# Substitutions in a minibinder against a DinB family protein

The target was a DinB family protein from Actinomycetes.

Target sequence: MDEQCEHCGFDYGSVASATAARAIRFEAGELADRLAHSDPVAVTRRPGGEWSALEYGGHVRDVLLVQRERVLAARLHSGHTIIPMGRDERVEWREYEGIDAGQLEAEIRMTADWLARSLEAMDEDDWSRTVVYNYPQPATKTLRWLAAHTVHELVHHRQDVERLLDQSR

Starting minibinder: MLTMEEKLEILVSGLSPQRKKEFEYEKKKLFKKFEKEFKKKNGKDIDIDDEDYKEKYEEFYERFYKALQQYLQLD

The predicted pose of the binder on its target:
Amino acid sequence: MDEQCEHCGFDYGSVASATAARAIRFEAGELADRLAHSDPVAVTRRPGGEWSALEYGGHVRDVLLVQRERVLAARLHSGHTIIPMGRDERVEWREYEGIDAGQLEAEIRMTADWLARSLEAMDEDDWSRTVVYNYPQPATKTLRWLAAHTVHELVHHRQDVERLLDQSR
Amino acid sequence: MLTMEEKLEILVSGLSPQRKKEFEYEKKKLFKKFEKEFKKKNGKDIDIDDEDYKEKYEEFYERFYKALQQYLQLD
Repeated sequence: MDEQCEHCGFDYGSVASATAARAIRFEAGELADRLAHSDPVAVTRRPGGEWSALEYGGHVRDVLLVQRERVLAARLHSGHTIIPMGRDERVEWREYEGIDAGQLEAEIRMTADWLARSLEAMDEDDWSRTVVYNYPQPATKTLRWLAAHTVHELVHHRQDVERLLDQSR
Repeated sequence: MLTMEEKLEILVSGLSPQRKKEFEYEKKKLFKKFEKEFKKKNGKDIDIDDEDYKEKYEEFYERFYKALQQYLQLD
């Protein structure tokens, strides 16, 4: 896959089947580290009503969980349409309130490891299996794409966290 | 047939307030990046009053809107 995101320059081709699990563990670990090594007050601030760094962290943990289920579902039946995760609703439902940053770090690392292990168990037929990714428009995507897209999600949300915490300095 | 801009406007209209804030931040960041690239390639800043606007600025805006659509694929 030779897709490059014009928004941020992320190269989907830079994430090969053989390296996706490692990339996921690395990016998740970097984000988790930043949360755990920051001022406990700063990680809870919602500047201008934007999500806090902790809320972005909870979102990332949930992205990792959701993506793992999408991978596993495609291994059962190729071509299923993904179910939206409800990213904003989870915050509105207060799913992330009161989360300890150290506990969240452990959860991010654990959920990243679960997904990474599922990817490491896949063979070439599995990587060619598909989902219908229905946002913004329905499109059939391979699990190779989905793994690369997950790395892109982690990179982007790490930037969100860094931006918020750098502003707090 | 909708223009790329019109398709993007429809997608944005369905976003939550939080997602709209994120989108506006990323849109400003992306536009500055594209302005820099345009100036480097063409030796002048973008000028919407330029008589050559249709040819050079049309490609710029199509790429810009496509890049914003790619951003919206992220959760």

Every structure here was computed, and each binding outcome came from assessing those models, not from measurement.

## The binder's second helix

The first variant put E26R in helix 2. The starting design had no reliable placement on the target, so Glu26 had no assignable contacts. The substitution was predicted to weaken binding and was dropped. The placement remained uncertain, leaving no contacts to explain why.

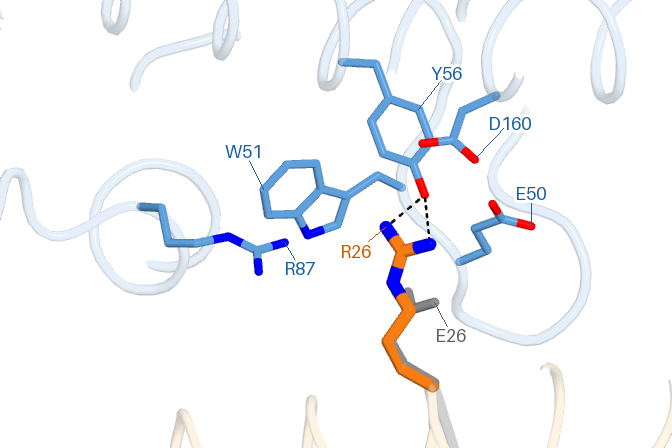
E26R near target Tyr56, Arg87 and Asp160, with the old side chain gray, the new one orange and target residues blue. Only one of the repeated predictions is pictured each time, with dashes for its possible hydrogen bonds; the text counts only contacts that most of the models share.

Next, E26R/Y61R/Y71F combined that substitution with the replacement of two helix 3 tyrosines, which also lacked known partners. This was predicted to improve binding, and the variant became the incumbent. Binder Arg26 formed a salt bridge with target Asp160 and lay against target His156, hydrogen bonding to its side chain and backbone. Phe71 rested on target His7, while Arg61 found no lasting partner. Since E26R alone had not helped, one or both helix 3 changes presumably enabled this arrangement.

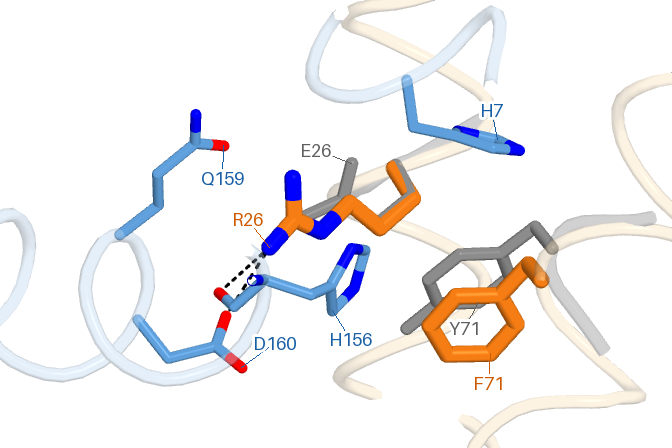
E26R and Y71F with target His7, His156, Gln159 and Asp160.

Q18N shortened a helix 2 glutamine that lay against target Glu50 and Trp51 and hydrogen bonded to the Trp51 backbone and Tyr56. The result was a predicted loss. Asn18 kept the other contacts but lost Tyr56, probably because its amide had less reach. Binder Glu22 also ended up near the like charges of target Glu50 and Asp160.

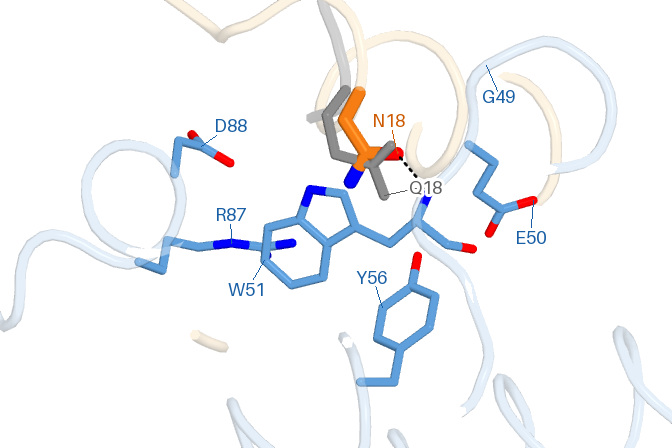
Q18N beside target Glu50, Trp51 and Tyr56.

L15V/K33E changed a loop leucine that grazed target Tyr135 and a helix 2 lysine that held target Glu6 through a salt bridge and a hydrogen bond to its backbone. The pair was predicted to impair binding severely, and no dependable complex emerged. Repulsion between binder Glu33 and target Glu6 was a plausible cause, though Val15 may have contributed.

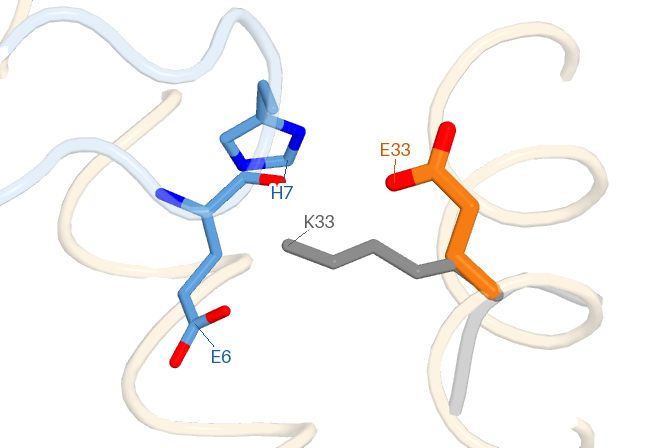
K33E in an overlay with target Glu6 and His7.

## The C-terminal end and the helices leading to it

R26H/D75I replaced both the arginine that engaged target His156 and Asp160 and the binder's terminal aspartate. Asp75 touched target Met85, and its backbone hydrogen bonded to target His59, Glu153 and His157. A large predicted loss followed, with no trustworthy placement. Histidine, shorter and mostly neutral, would struggle to replace arginine's salt bridge, but the two effects could not be separated.

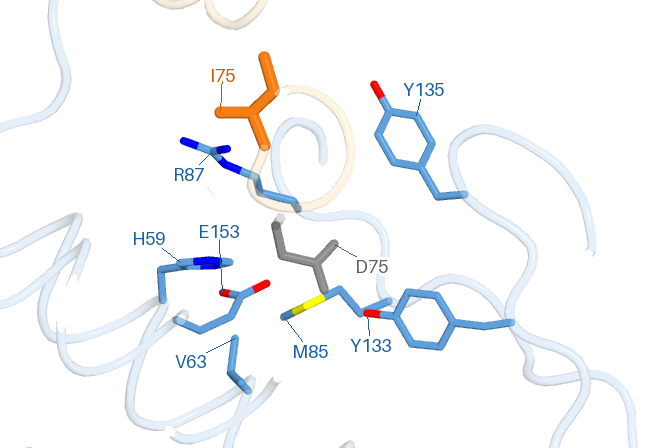
D75I among target His59, Met85, Arg87 and Glu153.

In helix 3, Q70M/Q73M exchanged two glutamines. Gln70 hydrogen bonded to the backbone of target Gln4 and Glu6, while Gln73 touched target Pro136 and bonded through its own backbone to target Tyr133 and His149. Predicted to strengthen binding, this variant became the incumbent. Met70 nestled against target Glu3, Cys5, Tyr12 and His152, and Met73 added target Trp145 to the existing contacts. Binder Lys21 also met target Glu50. Broader packing by flexible, nonpolar side chains probably outweighed the lost hydrogen bonds.

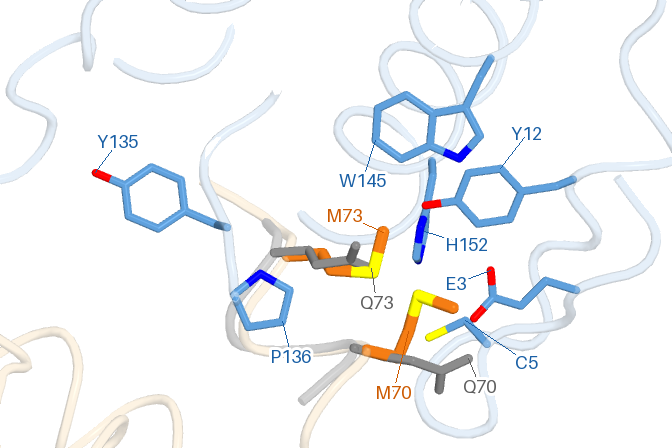
Q70M/Q73M with target Cys5, Tyr12, Pro136, Trp145 and His152.

R19E/L30W altered two helix 2 residues: Arg19, near the like charge of target Arg87, and Leu30, which leaned on target Glu6 and His7. Together they were predicted to be very harmful, and the binder could no longer be placed reliably. Glutamate looked complementary to Arg87, so the bulky tryptophan may have been responsible, but neither was tested alone.

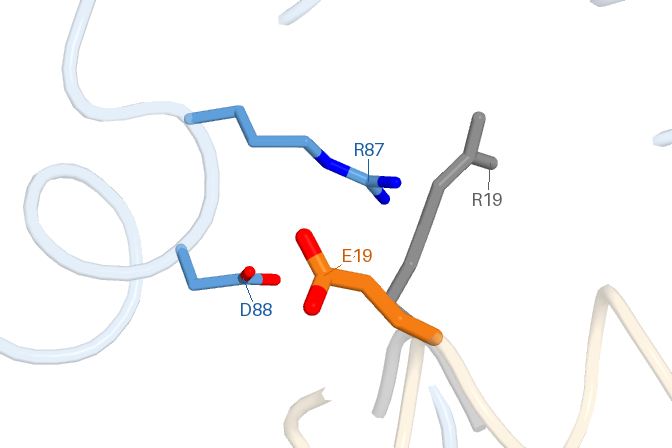
R19E in an overlay with target Arg87 and Asp88.

E22M/R63M/M70Y spanned helices 2 and 3. Glu22 hydrogen bonded to target Tyr56 and paired with target Arg87, Arg63 paired with target Glu6, and Met70 occupied the target patch around Cys5 and Tyr12. Binding was predicted to weaken sharply, leaving no convincing complex. Removing two salt bridges, forcing a rigid ring into the methionine's space, or both could account for that.

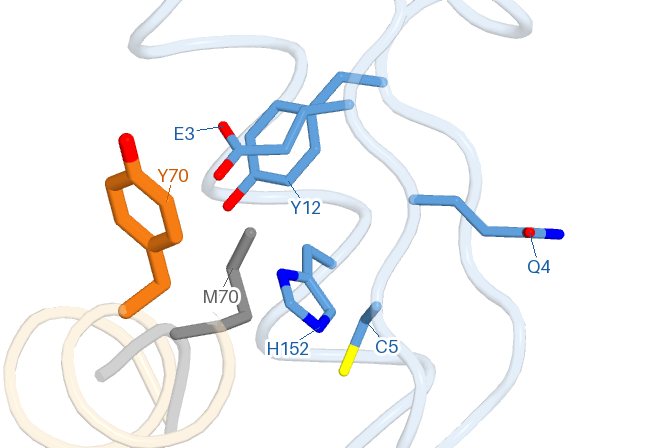
M70Y in an overlay with target Glu3, Cys5, Tyr12 and His152.

I48M changed a binder loop residue with no persistent target contact. It was predicted to be harmless but offered no gain, so the incumbent stayed. Met48 likewise found no partner, which probably explained the indifference.

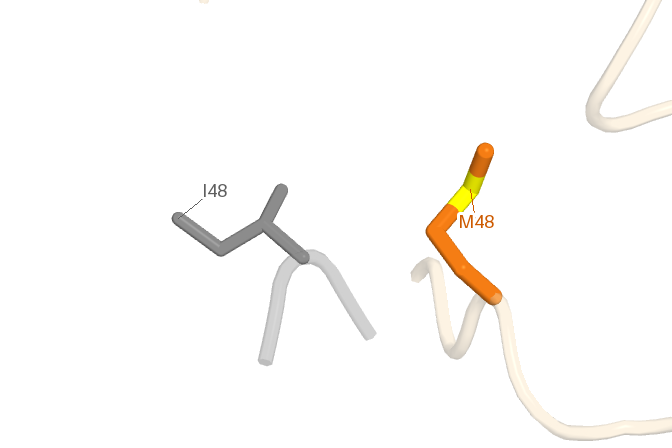
I48M, with no target residue near enough to draw.

D75Y changed only the terminal aspartate, whose backbone bonded to target His59, Glu153 and His157 while its charge sat near that same glutamate. This was predicted to impair binding greatly. Tyr75 contacted target Met85, Tyr135 and Glu153, and its backbone traded the His59 bond for one to target Arg87. Elsewhere, binder Ser16, Met73 and Leu74 lost packing against target Asp88, Trp145 and His149, respectively. The large ring apparently disturbed the surrounding fit, costing more than any relief of repulsion gained.

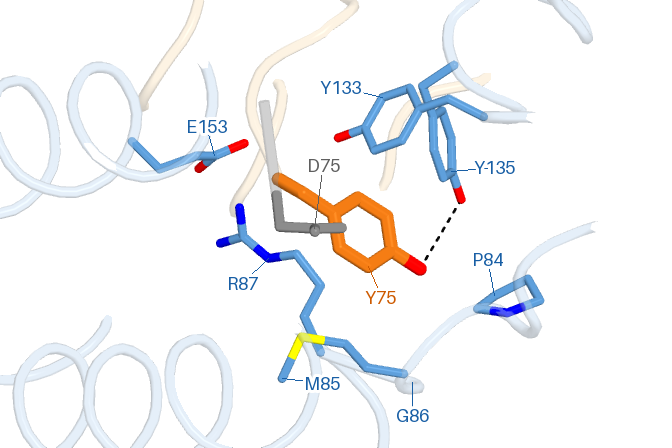
D75Y among target Met85, Arg87, Tyr135 and Glu153.

R26N/L74Y replaced the arginine spanning target His7, His156, Gln159 and Asp160, along with the tail leucine seated against target His149, His152, Glu153 and His156. The predicted loss was large, and the docking became uncertain. Asparagine could not supply the salt bridge, and tyrosine may have crowded the histidines, so either could have been at fault.

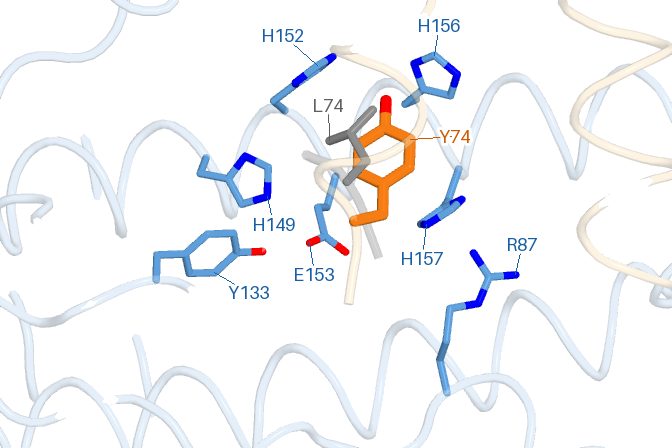
L74Y with target His149, His152, Glu153 and His156.

## The edges of helices 1 and 3

G14E/M73Q changed a helix 1 glycine with no regular target partner and reverted Met73, which lay against target Pro136 and Trp145. The combination was predicted to be helpful and was carried forward. Glu14 made no lasting contact, Gln73 kept its backbone bond to target His149, and binder Met70 gained target Gln4. These contacts did not readily explain the gain. Glutamate may have steadied the helix better than glycine, and the Trp145 contact appeared dispensable.

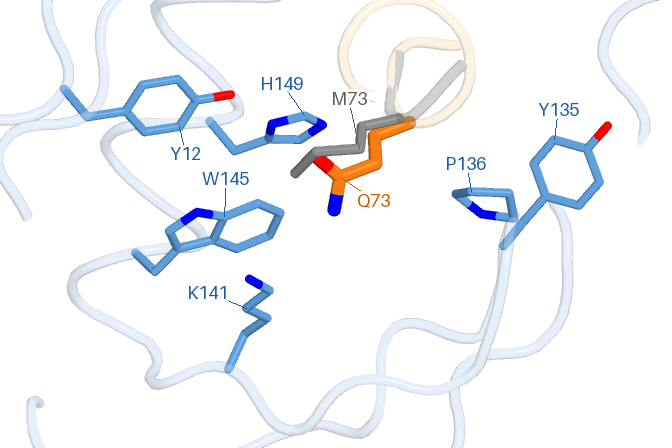
M73Q near target Pro136, Trp145 and His149.

L68V trimmed a helix 3 leucine that only brushed target His7. It brought a predicted gain and became the incumbent. Val68 was equally peripheral, but binder Arg26 gained a hydrogen bond to the target His7 backbone, Arg63 settled against target Glu6, and the Gln73 backbone regained target Tyr133. Binder Lys33, Ala67 and Met70 each gave up some contact. The smaller side chain may have let the helices seat differently.

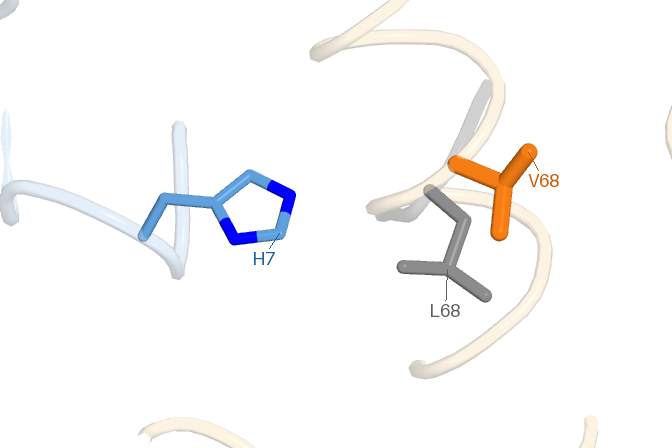
L68V beside target His7.

## The charged face of helix 2

R19K/E22D/R26L altered binder Arg19, which lay against target Arg87; Glu22, which engaged target Tyr56 and Arg87; and Arg26, with its network around target His156 and Asp160. This variant was predicted to weaken binding drastically. Lys19 still faced a like charge, Asp22 lost the glutamate's partners and sat near target Asp160, and Leu26 merely rested on target Glu6 and His7. New packing elsewhere, including binder Leu11 on target Tyr135, apparently could not replace the lost polar interactions.

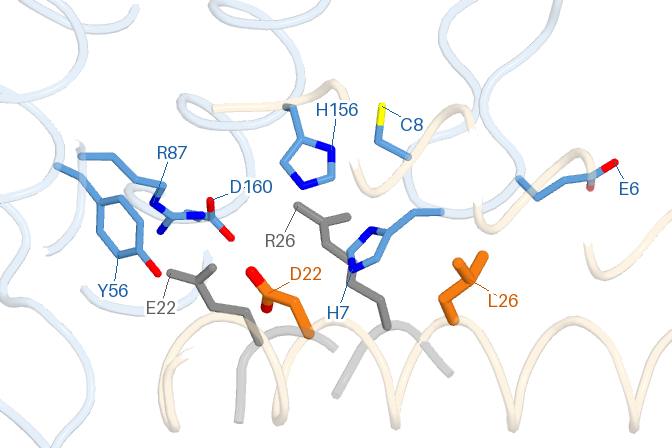
E22D and R26L with target His7, Tyr56, Arg87, His156 and Asp160.

K21M replaced a lysine that leaned on target Glu50. It was predicted to leave binding essentially unchanged and was not kept. Met21 touched target Gly49 and Glu50, while binder Glu22 approached target Asp160 and Gln73 lost its bond to target Tyr133. The lysine's charge therefore seemed to matter little.

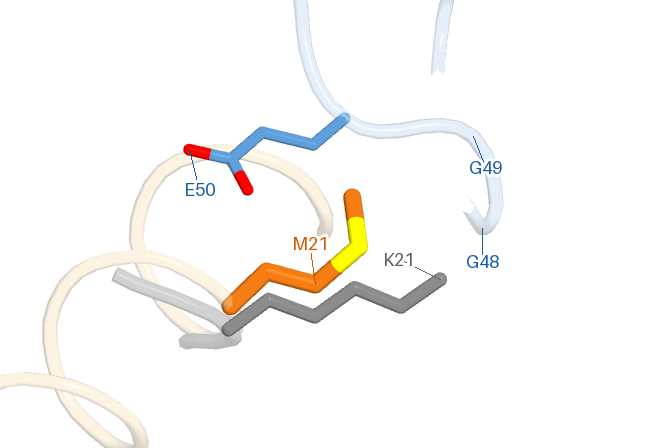
K21M beside target Gly48, Gly49 and Glu50.

## The whole interface

The best design carried G14E/E26R/Y61R/L68V/Q70M/Y71F. It had a confidently modelled interface and represented a large predicted gain over the start.

Final sequence: MLTMEEKLEILVSELSPQRKKEFEYRKKKLFKKFEKEFKKKNGKDIDIDDEDYKEKYEEFRERFYKAVQMFLQLD

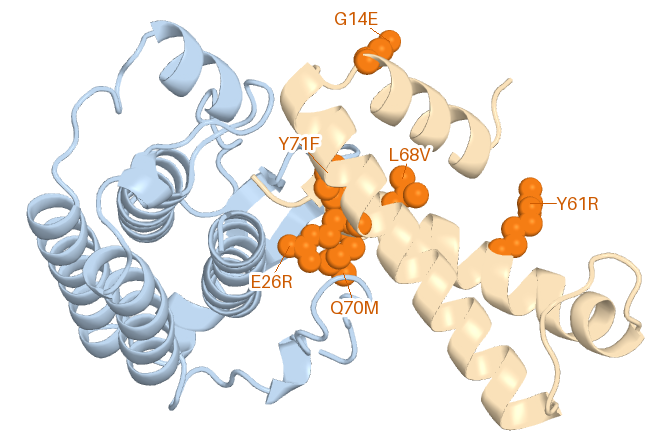
The final complex, with the target pale blue, the binder pale orange and side chains differing from the start as orange spheres.

On binder helix 2, the predictions favored long polar side chains: Gln18 for target Trp51 and Tyr56, Glu22 for target Tyr56 and Arg87, and Arg26 for target His156 and Asp160, although that arginine was insufficient alone. Binder Lys33 and Arg63 supplied positive charge around target Glu6.

Toward the binder's C-terminus, they favored nonaromatic packing, with Met70 against target Cys5 and Tyr12, Leu74 among the target histidines, and the smaller valine at position 68. A compact Asp75 offered its backbone for hydrogen bonds, while binder Leu8, Leu11 and Leu72 gathered around target Pro136. Binder positions 21 and 48 tolerated methionine.

The clearest changes to avoid were shortening Gln18 and putting tyrosine at position 75. The predictions also disfavored removing the salt bridges or placing aromatics at binder positions 30, 70 and 74, though that evidence came only from combined substitutions.